The target is a NUDIX hydrolase from Actinomycetes, or possibly one domain of it: MTDIVKRNARAILLDGDELVLIKRTKPDREPYWVSVGGGVEEEDATIEAALHREVFEELGGKLERAELVHLITDGLEGGVGVQHIFAARLESMDLAARTGTEFDKPERGGYEVVRVPFTAQAVRELNLMPPELAEFIATNTDAITSVLDTPIREA

The starting design is an 88-residue minibinder: DEEEIEKKVKELSEDFKKKAEEIAKKYIKENGASDGDTEDIEEIVEILVKIAYLFFTQAYRRGDKKAEEISEEFLKNLEPFLKKFFKR

Backbone model:
Amino acid sequence: MTDIVKRNARAILLDGDELVLIKRTKPDREPYWVSVGGGVEEEDATIEAALHREVFEELGGKLERAELVHLITDGLEGGVGVQHIFAARLESMDLAARTGTEFDKPERGGYEVVRVPFTAQAVRELNLMPPELAEFIATNTDAITSVLDTPIREA
Amino acid sequence: DEEEIEKKVKELSEDFKKKAEEIAKKYIKENGASDGDTEDIEEIVEILVKIAYLFFTQAYRRGDKKAEEISEEFLKNLEPFLKKFFKR
Repeated sequence: MTDIVKRNARAILLDGDELVLIKRTKPDREPYWVSVGGGVEEEDATIEAALHREVFEELGGKLERAELVHLITDGLEGGVGVQHIFAARLESMDLAARTGTEFDKPERGGYEVVRVPFTAQAVRELNLMPPELAEFIATNTDAITSVLDTPIREA
Repeated sequence: DEEEIEKKVKELSEDFKKKAEEIAKKYIKENGASDGDTEDIEEIVEILVKIAYLFFTQAYRRGDKKAEEISEEFLKNLEPFLKKFFKR
């Protein structure tokens, strides 16, 4: 039997009509791109609260809106991880205010905030990880935009 | 109009929920899930229903893809998702 042993919150983060990503550069490997986000911690009141915390830690950022739009599972030692994928709009960003510790450790490699057009072509041209997230974004750009432009309805 | 869209979305979401719950119940029965696994699966289904509601709403409004086709796609992917999640 397998339990959920890790929960993550990650944003498909829009600033206007651009997708905001983190470009990772590490020694001895090709660059790759990841969404803003990370692990949900015990101190987080909700999974969405974890997303807000991660956006602040990584960007000094504040979200105008976030909506859960996808789940991705990871096989992990001892269980499963669940990536909670939010569509989100960035209200503001202040890189000088970010508090993430990875930016103080050059041995961890580069962390560069980048913007790309929010289009299927731009997303597919990147080595965006994980590939399942890249494909979800590329096939759903219009739906994601529409979700962020309208209120949520309860199911 | 918006009232008509909301009615259609609610009806499709209820149908999706019923079908998703049946798939999950079948999976739980066939694989002997623990009480903890059962709670996790039920949580996942509730989340997926909320996500589907959003996509059904947008599909009706935009005309990009029929909402029923989206429902079928989500249901088609549910059992593989559960298998990946609860390998036994």

The site runs from the target's N-terminus, across strands carrying Arg7 and Leu68 to Thr73, to a helical region around Phe136 and Ser146. The binder lays helix 2 along this surface, with helix 3 beside it. Every structure and effect described here is computed rather than measured, and real binding may differ. Each step makes one mutation in the parent sequence, the best design so far.

The first step, N77A, is predicted to bind worse than the parent sequence. Binder Asn77, in helix 3, has no stable contact with the target, yet the alanine variant cannot be placed reliably. The contacts do not explain the loss, and Asn77 stays.

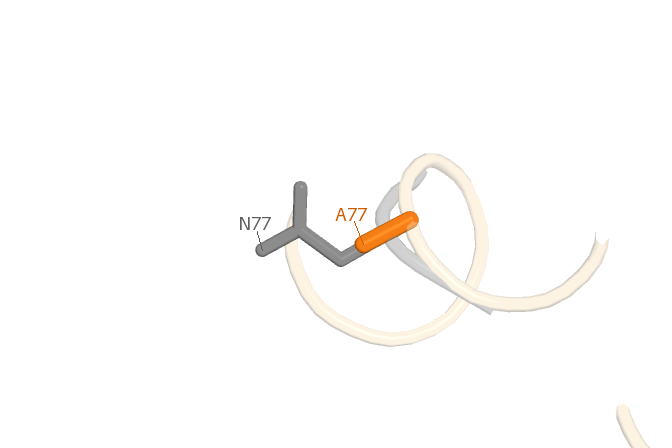
N77A overlaid on the parent's pose, with the old side chain gray and the new one orange; target residues, blue in other close-ups, are too distant to appear. The close-ups each come from a single predicted structure, whose polar contacts are dashed; the discussion ignores those that don't recur across predictions.

Relative to the parent sequence, I44Y makes the design a far better predicted binder. Ile44, in binder helix 2, only grazes target Leu71, whereas tyrosine rests against Leu71 and Val82. The larger ring probably covers hydrophobic surface that isoleucine cannot reach. Binder Asp40 also gains a salt bridge to target Arg7, although binder Leu48 and Phe81 lose touch with Leu71. I44Y is carried forward.

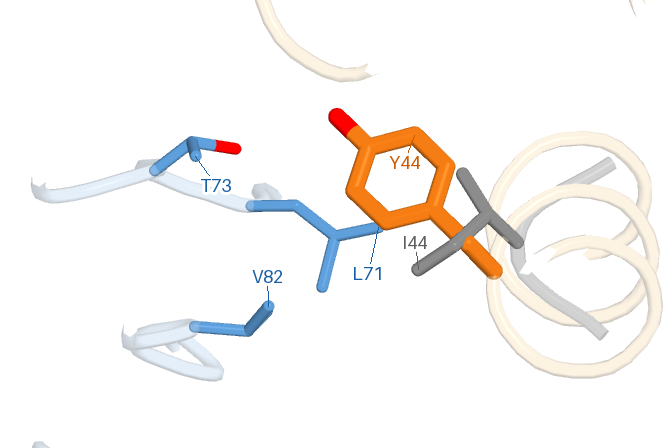
I44Y with target Leu71, Thr73 and Val82.

D37E is expected to leave the binder about as potent as the parent sequence. In helix 2, Asp37 sits near the like charge of target Asp3, while the longer glutamate lies against target Met1. Polar contacts elsewhere are both gained and lost, perhaps cancelling out. Asp37 stays.

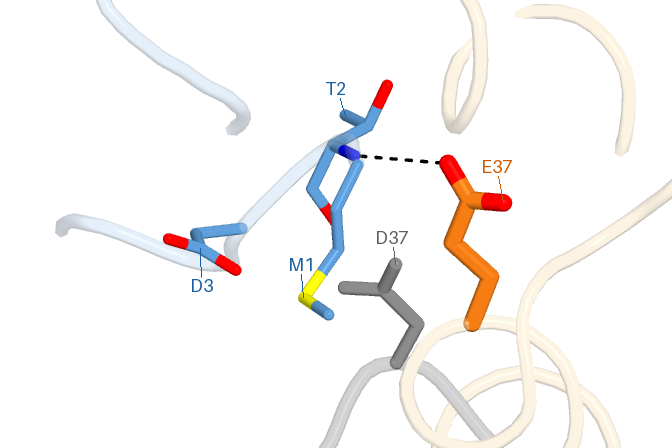
D37E with target Met1, Thr2 and Asp3.

The D40N variant binds about as well in the prediction. Asp40, also in helix 2, hydrogen-bonds to the target backbone at Asp3 and Ile4 and pairs with Arg7. Neutral asparagine keeps only a contact with Ile4. Binder Tyr44 picks up a hydrogen bond to Arg7, which may compensate. The mutation is not kept.

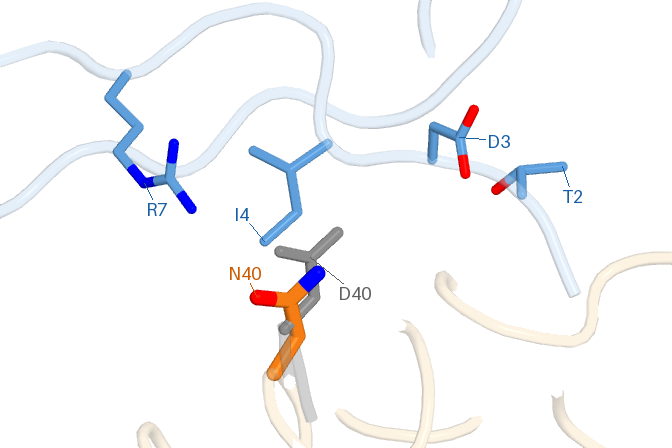
D40N with target Thr2, Asp3, Ile4 and Arg7.

The modelled interaction of the Q58S variant keeps roughly the strength of the parent sequence. From helix 2, Gln58 lies over target Ser146 and Val147 and hydrogen-bonds to Thr150. The shorter serine bonds instead to Ser146 and the backbone of target Ala143. This looks like an even exchange, and Gln58 remains.

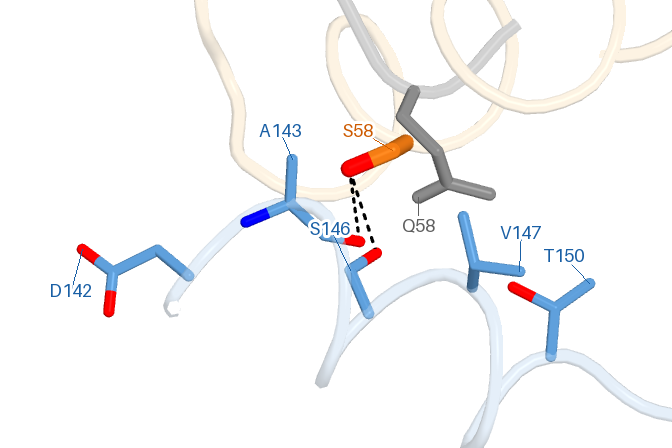
Q58S with target Ala143, Ser146, Val147 and Thr150.

Predicted binding after L54Q is far worse than that of the parent sequence. Leu54, in helix 2, only brushes target Glu67 and Leu68. Glutamine makes no lasting contact, and the binder sits differently. Leucine may support the nonpolar face of the helix, though its light contacts alone do not explain so large a loss. Leu54 is retained.

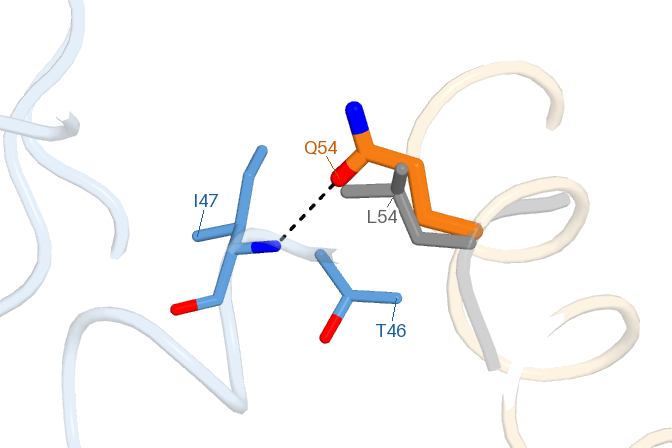
L54Q with target Thr46 and Ile47, the parent overlaid on the variant's pose.

Versus the parent sequence, I47A is computed to bind far worse. Binder Ile47, in helix 2, presses against target Leu68 and Leu71, and with alanine no dependable arrangement of the complex emerges. A methyl group is probably too small to cover these leucines, so the mutation is dropped.

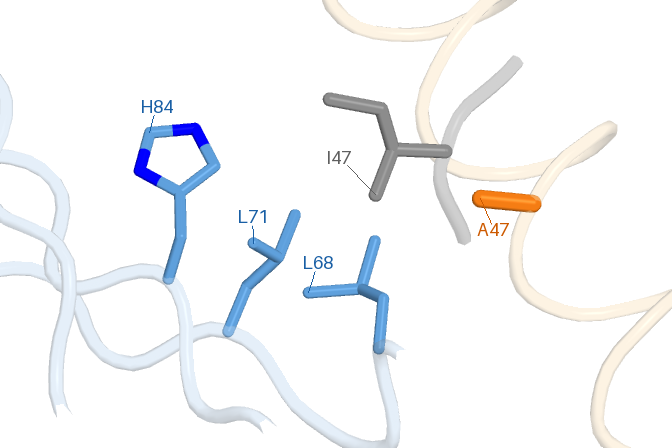
I47A with target Leu68, Leu71 and His84.

Y53R yields a binder predicted to be about equivalent to the parent sequence. In this background, neither tyrosine nor arginine at this helix 2 position holds a contact with the target, which may be why the added charge is tolerated. Tyr53 stays.

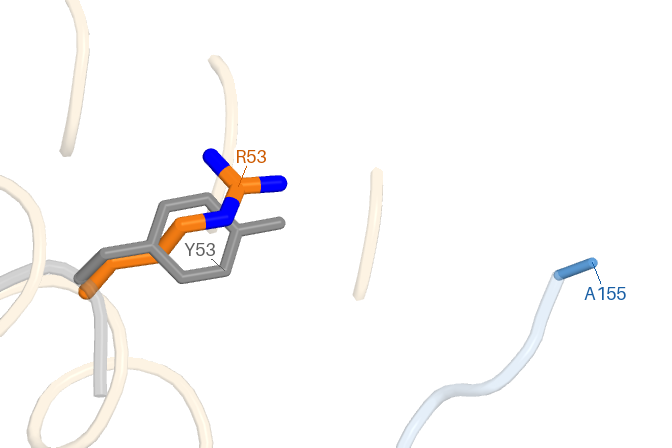
Y53R with target Ala155.

F85L is expected to render the binder far more potent than the parent sequence. Phe85, in helix 3, touches target Asp3 and Ile4. Leucine fits against Thr2 and Ile4, and its backbone hydrogen-bonds to that of Asp3. Binder Asp37 also escapes the charge of Asp3 and bonds to the backbone of target Met1 and Thr2, although binder Asp40 and Gln58 lose hydrogen bonds. The smaller side chain plausibly lets the target's N-terminus settle against the binder. F85L joins I44Y in the parent sequence.

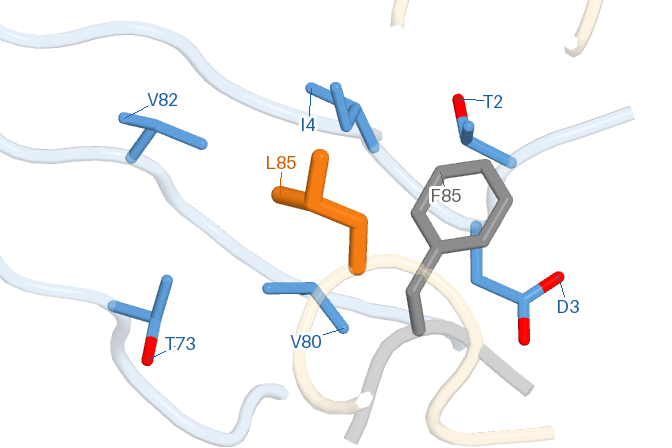
F85L with target Thr2, Asp3, Ile4, Thr73, Val80 and Val82.

The K66R variant is predicted to bind about as well as this new parent. The mutation preserves a positive charge in a binder loop, where neither side chain engages the target consistently. It is not adopted.

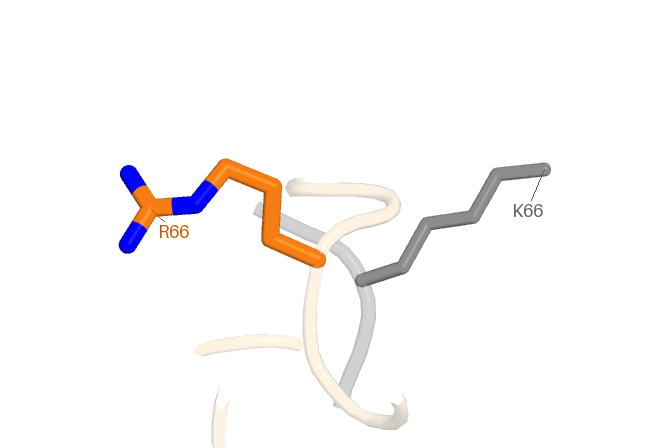
K66R, with no target residue near enough to draw.

With K84P, the computed interaction loses strength against the parent sequence. Lysine and proline both touch target Thr73, but proline lacks a backbone NH and may distort the end of helix 3. That could explain why binder Asp37 and Asp40 lose their hydrogen bonds to target Thr2. Lys84 remains.

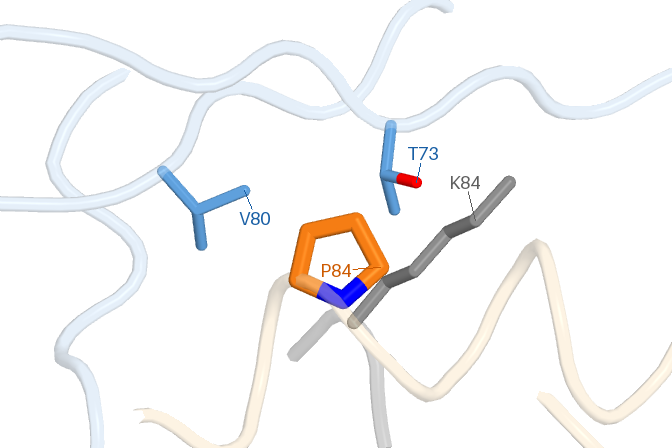
K84P with target Thr73 and Val80.

Modelled binding after I51Y is far worse than that of the parent sequence. Ile51, in the middle of helix 2, fits along the target strand from Leu68 to Leu71. The tyrosine variant finds no convincing placement, suggesting that its ring is too bulky for this closely packed spot. Ile51 is kept.

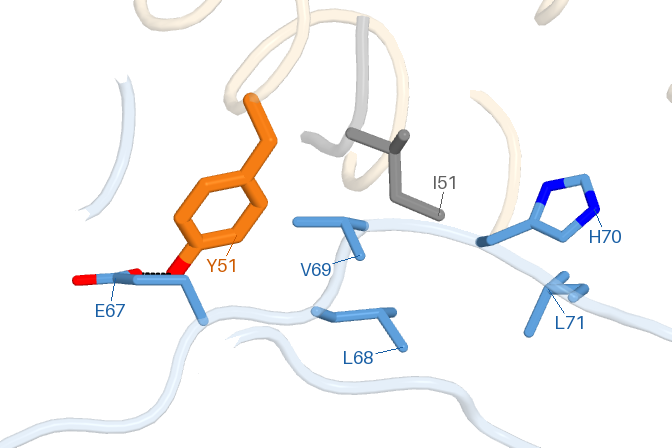
I51Y with the target strand from Glu67 to Leu71.

Compared with the parent sequence, Y44A is predicted to bind far worse. By now binder Tyr44 contacts target Ile4, Leu71, Val82 and His84, and hydrogen-bonds to Arg7 and His84. Alanine has neither ring nor hydroxyl to offer, which probably explains why the binder's position becomes uncertain. Tyr44 stays.

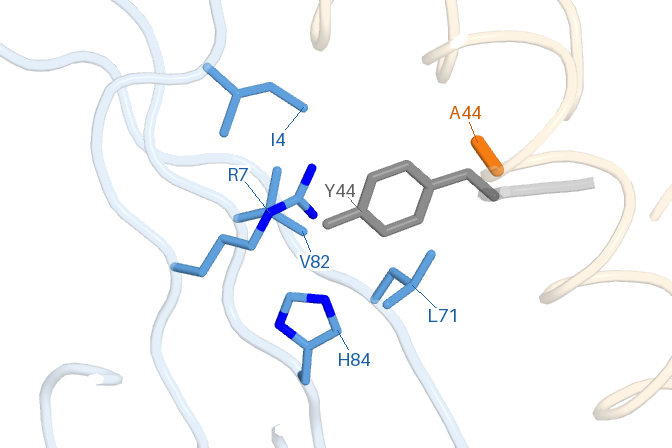
Y44A with target Ile4, Arg7, Leu71, Val82 and His84.

D37E, now made alongside Leu85, gives a binder computed to be about equivalent to the parent sequence. Both acids lie against target Met1 and Thr2 and bond to the Met1 backbone. Glutamate gives up the bond to Thr2, and binder Leu85 loses its backbone bond to target Asp3, so neither bond appears essential. Asp37 is retained.

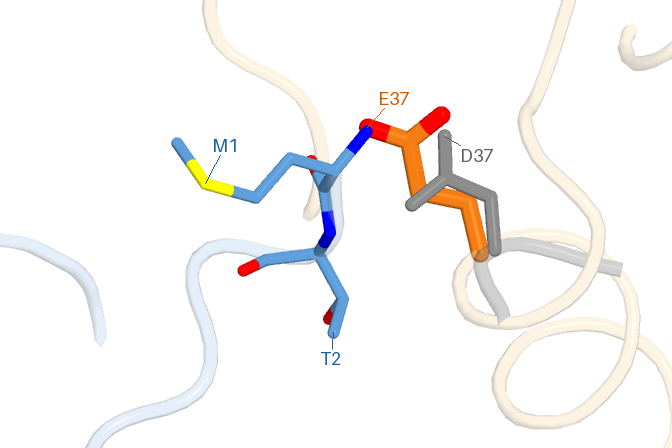
D37E with target Met1 and Thr2.

D40I is expected to leave the binder about as potent as the parent sequence. Binder Asp40 hydrogen-bonds to target Thr2 and forms a salt bridge with Arg7, whereas isoleucine meets target Ile4 and Val82. Hydrophobic contact may replace the polar links, but the binder also shifts position, which complicates the comparison. The mutation is set aside.

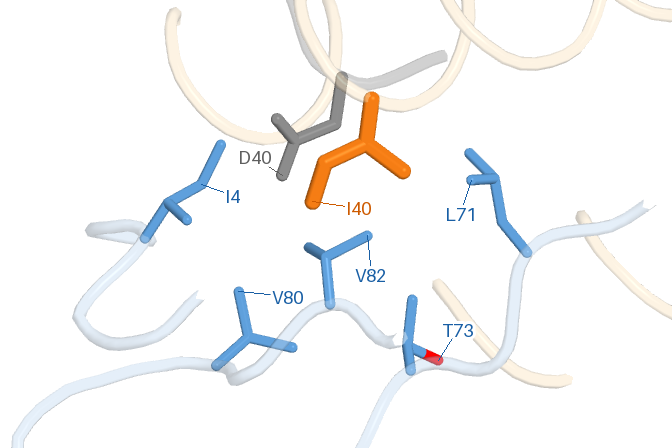
D40I with target Ile4, Leu71, Thr73, Val80 and Val82, the parent overlaid on the variant's pose.

The Y44E variant binds far worse than the parent sequence in the prediction. Glutamate forms a salt bridge with target Arg7 and a hydrogen bond to His84, but loses the ring's packing against Ile4, Leu71 and Val82. Satisfying the polar partners is apparently not enough without that hydrophobic cover. Tyr44 remains.

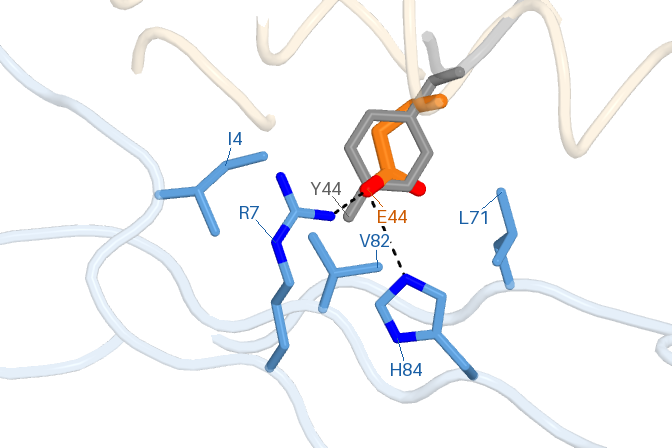
Y44E with target Ile4, Arg7, Leu71, Val82 and His84.

The best design overall carries I44Y and F85L, and is predicted to bind far better than the start, with a confidently modelled interface: DEEEIEKKVKELSEDFKKKAEEIAKKYIKENGASDGDTEDIEEYVEILVKIAYLFFTQAYRRGDKKAEEISEEFLKNLEPFLKKLFKR

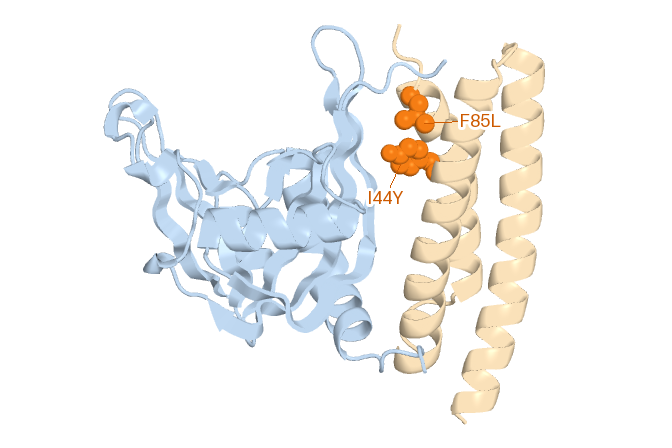
The final complex, with the target pale blue, the binder pale orange, and the I44Y and F85L side chains as orange spheres.

Against this target, the predictions favor a well-fitted hydrophobic face on helix 2. Binder position 44 does best with tyrosine, whose ring covers target Leu71 and Val82 while its hydroxyl can reach Arg7 and His84. Binder positions 47 and 51 suit medium-sized aliphatic side chains against the Leu68 to Leu71 strand, and position 54 favors leucine, which ends up against target Val147. On helix 3, leucine is preferred to phenylalanine at position 85, beside the target's N-terminus. Binder Phe55 against target Val69 and Phe136, and binder Arg62 paired with target Asp142, extend the interface but are untested.

Binder positions 37, 40, 53, 58 and 66 accept the mutations tried without predicted gain. The changes to avoid are removing the ring at 44, shrinking 47, putting a bulky ring at 51, making 54 polar, and placing proline at 84 or alanine at 77.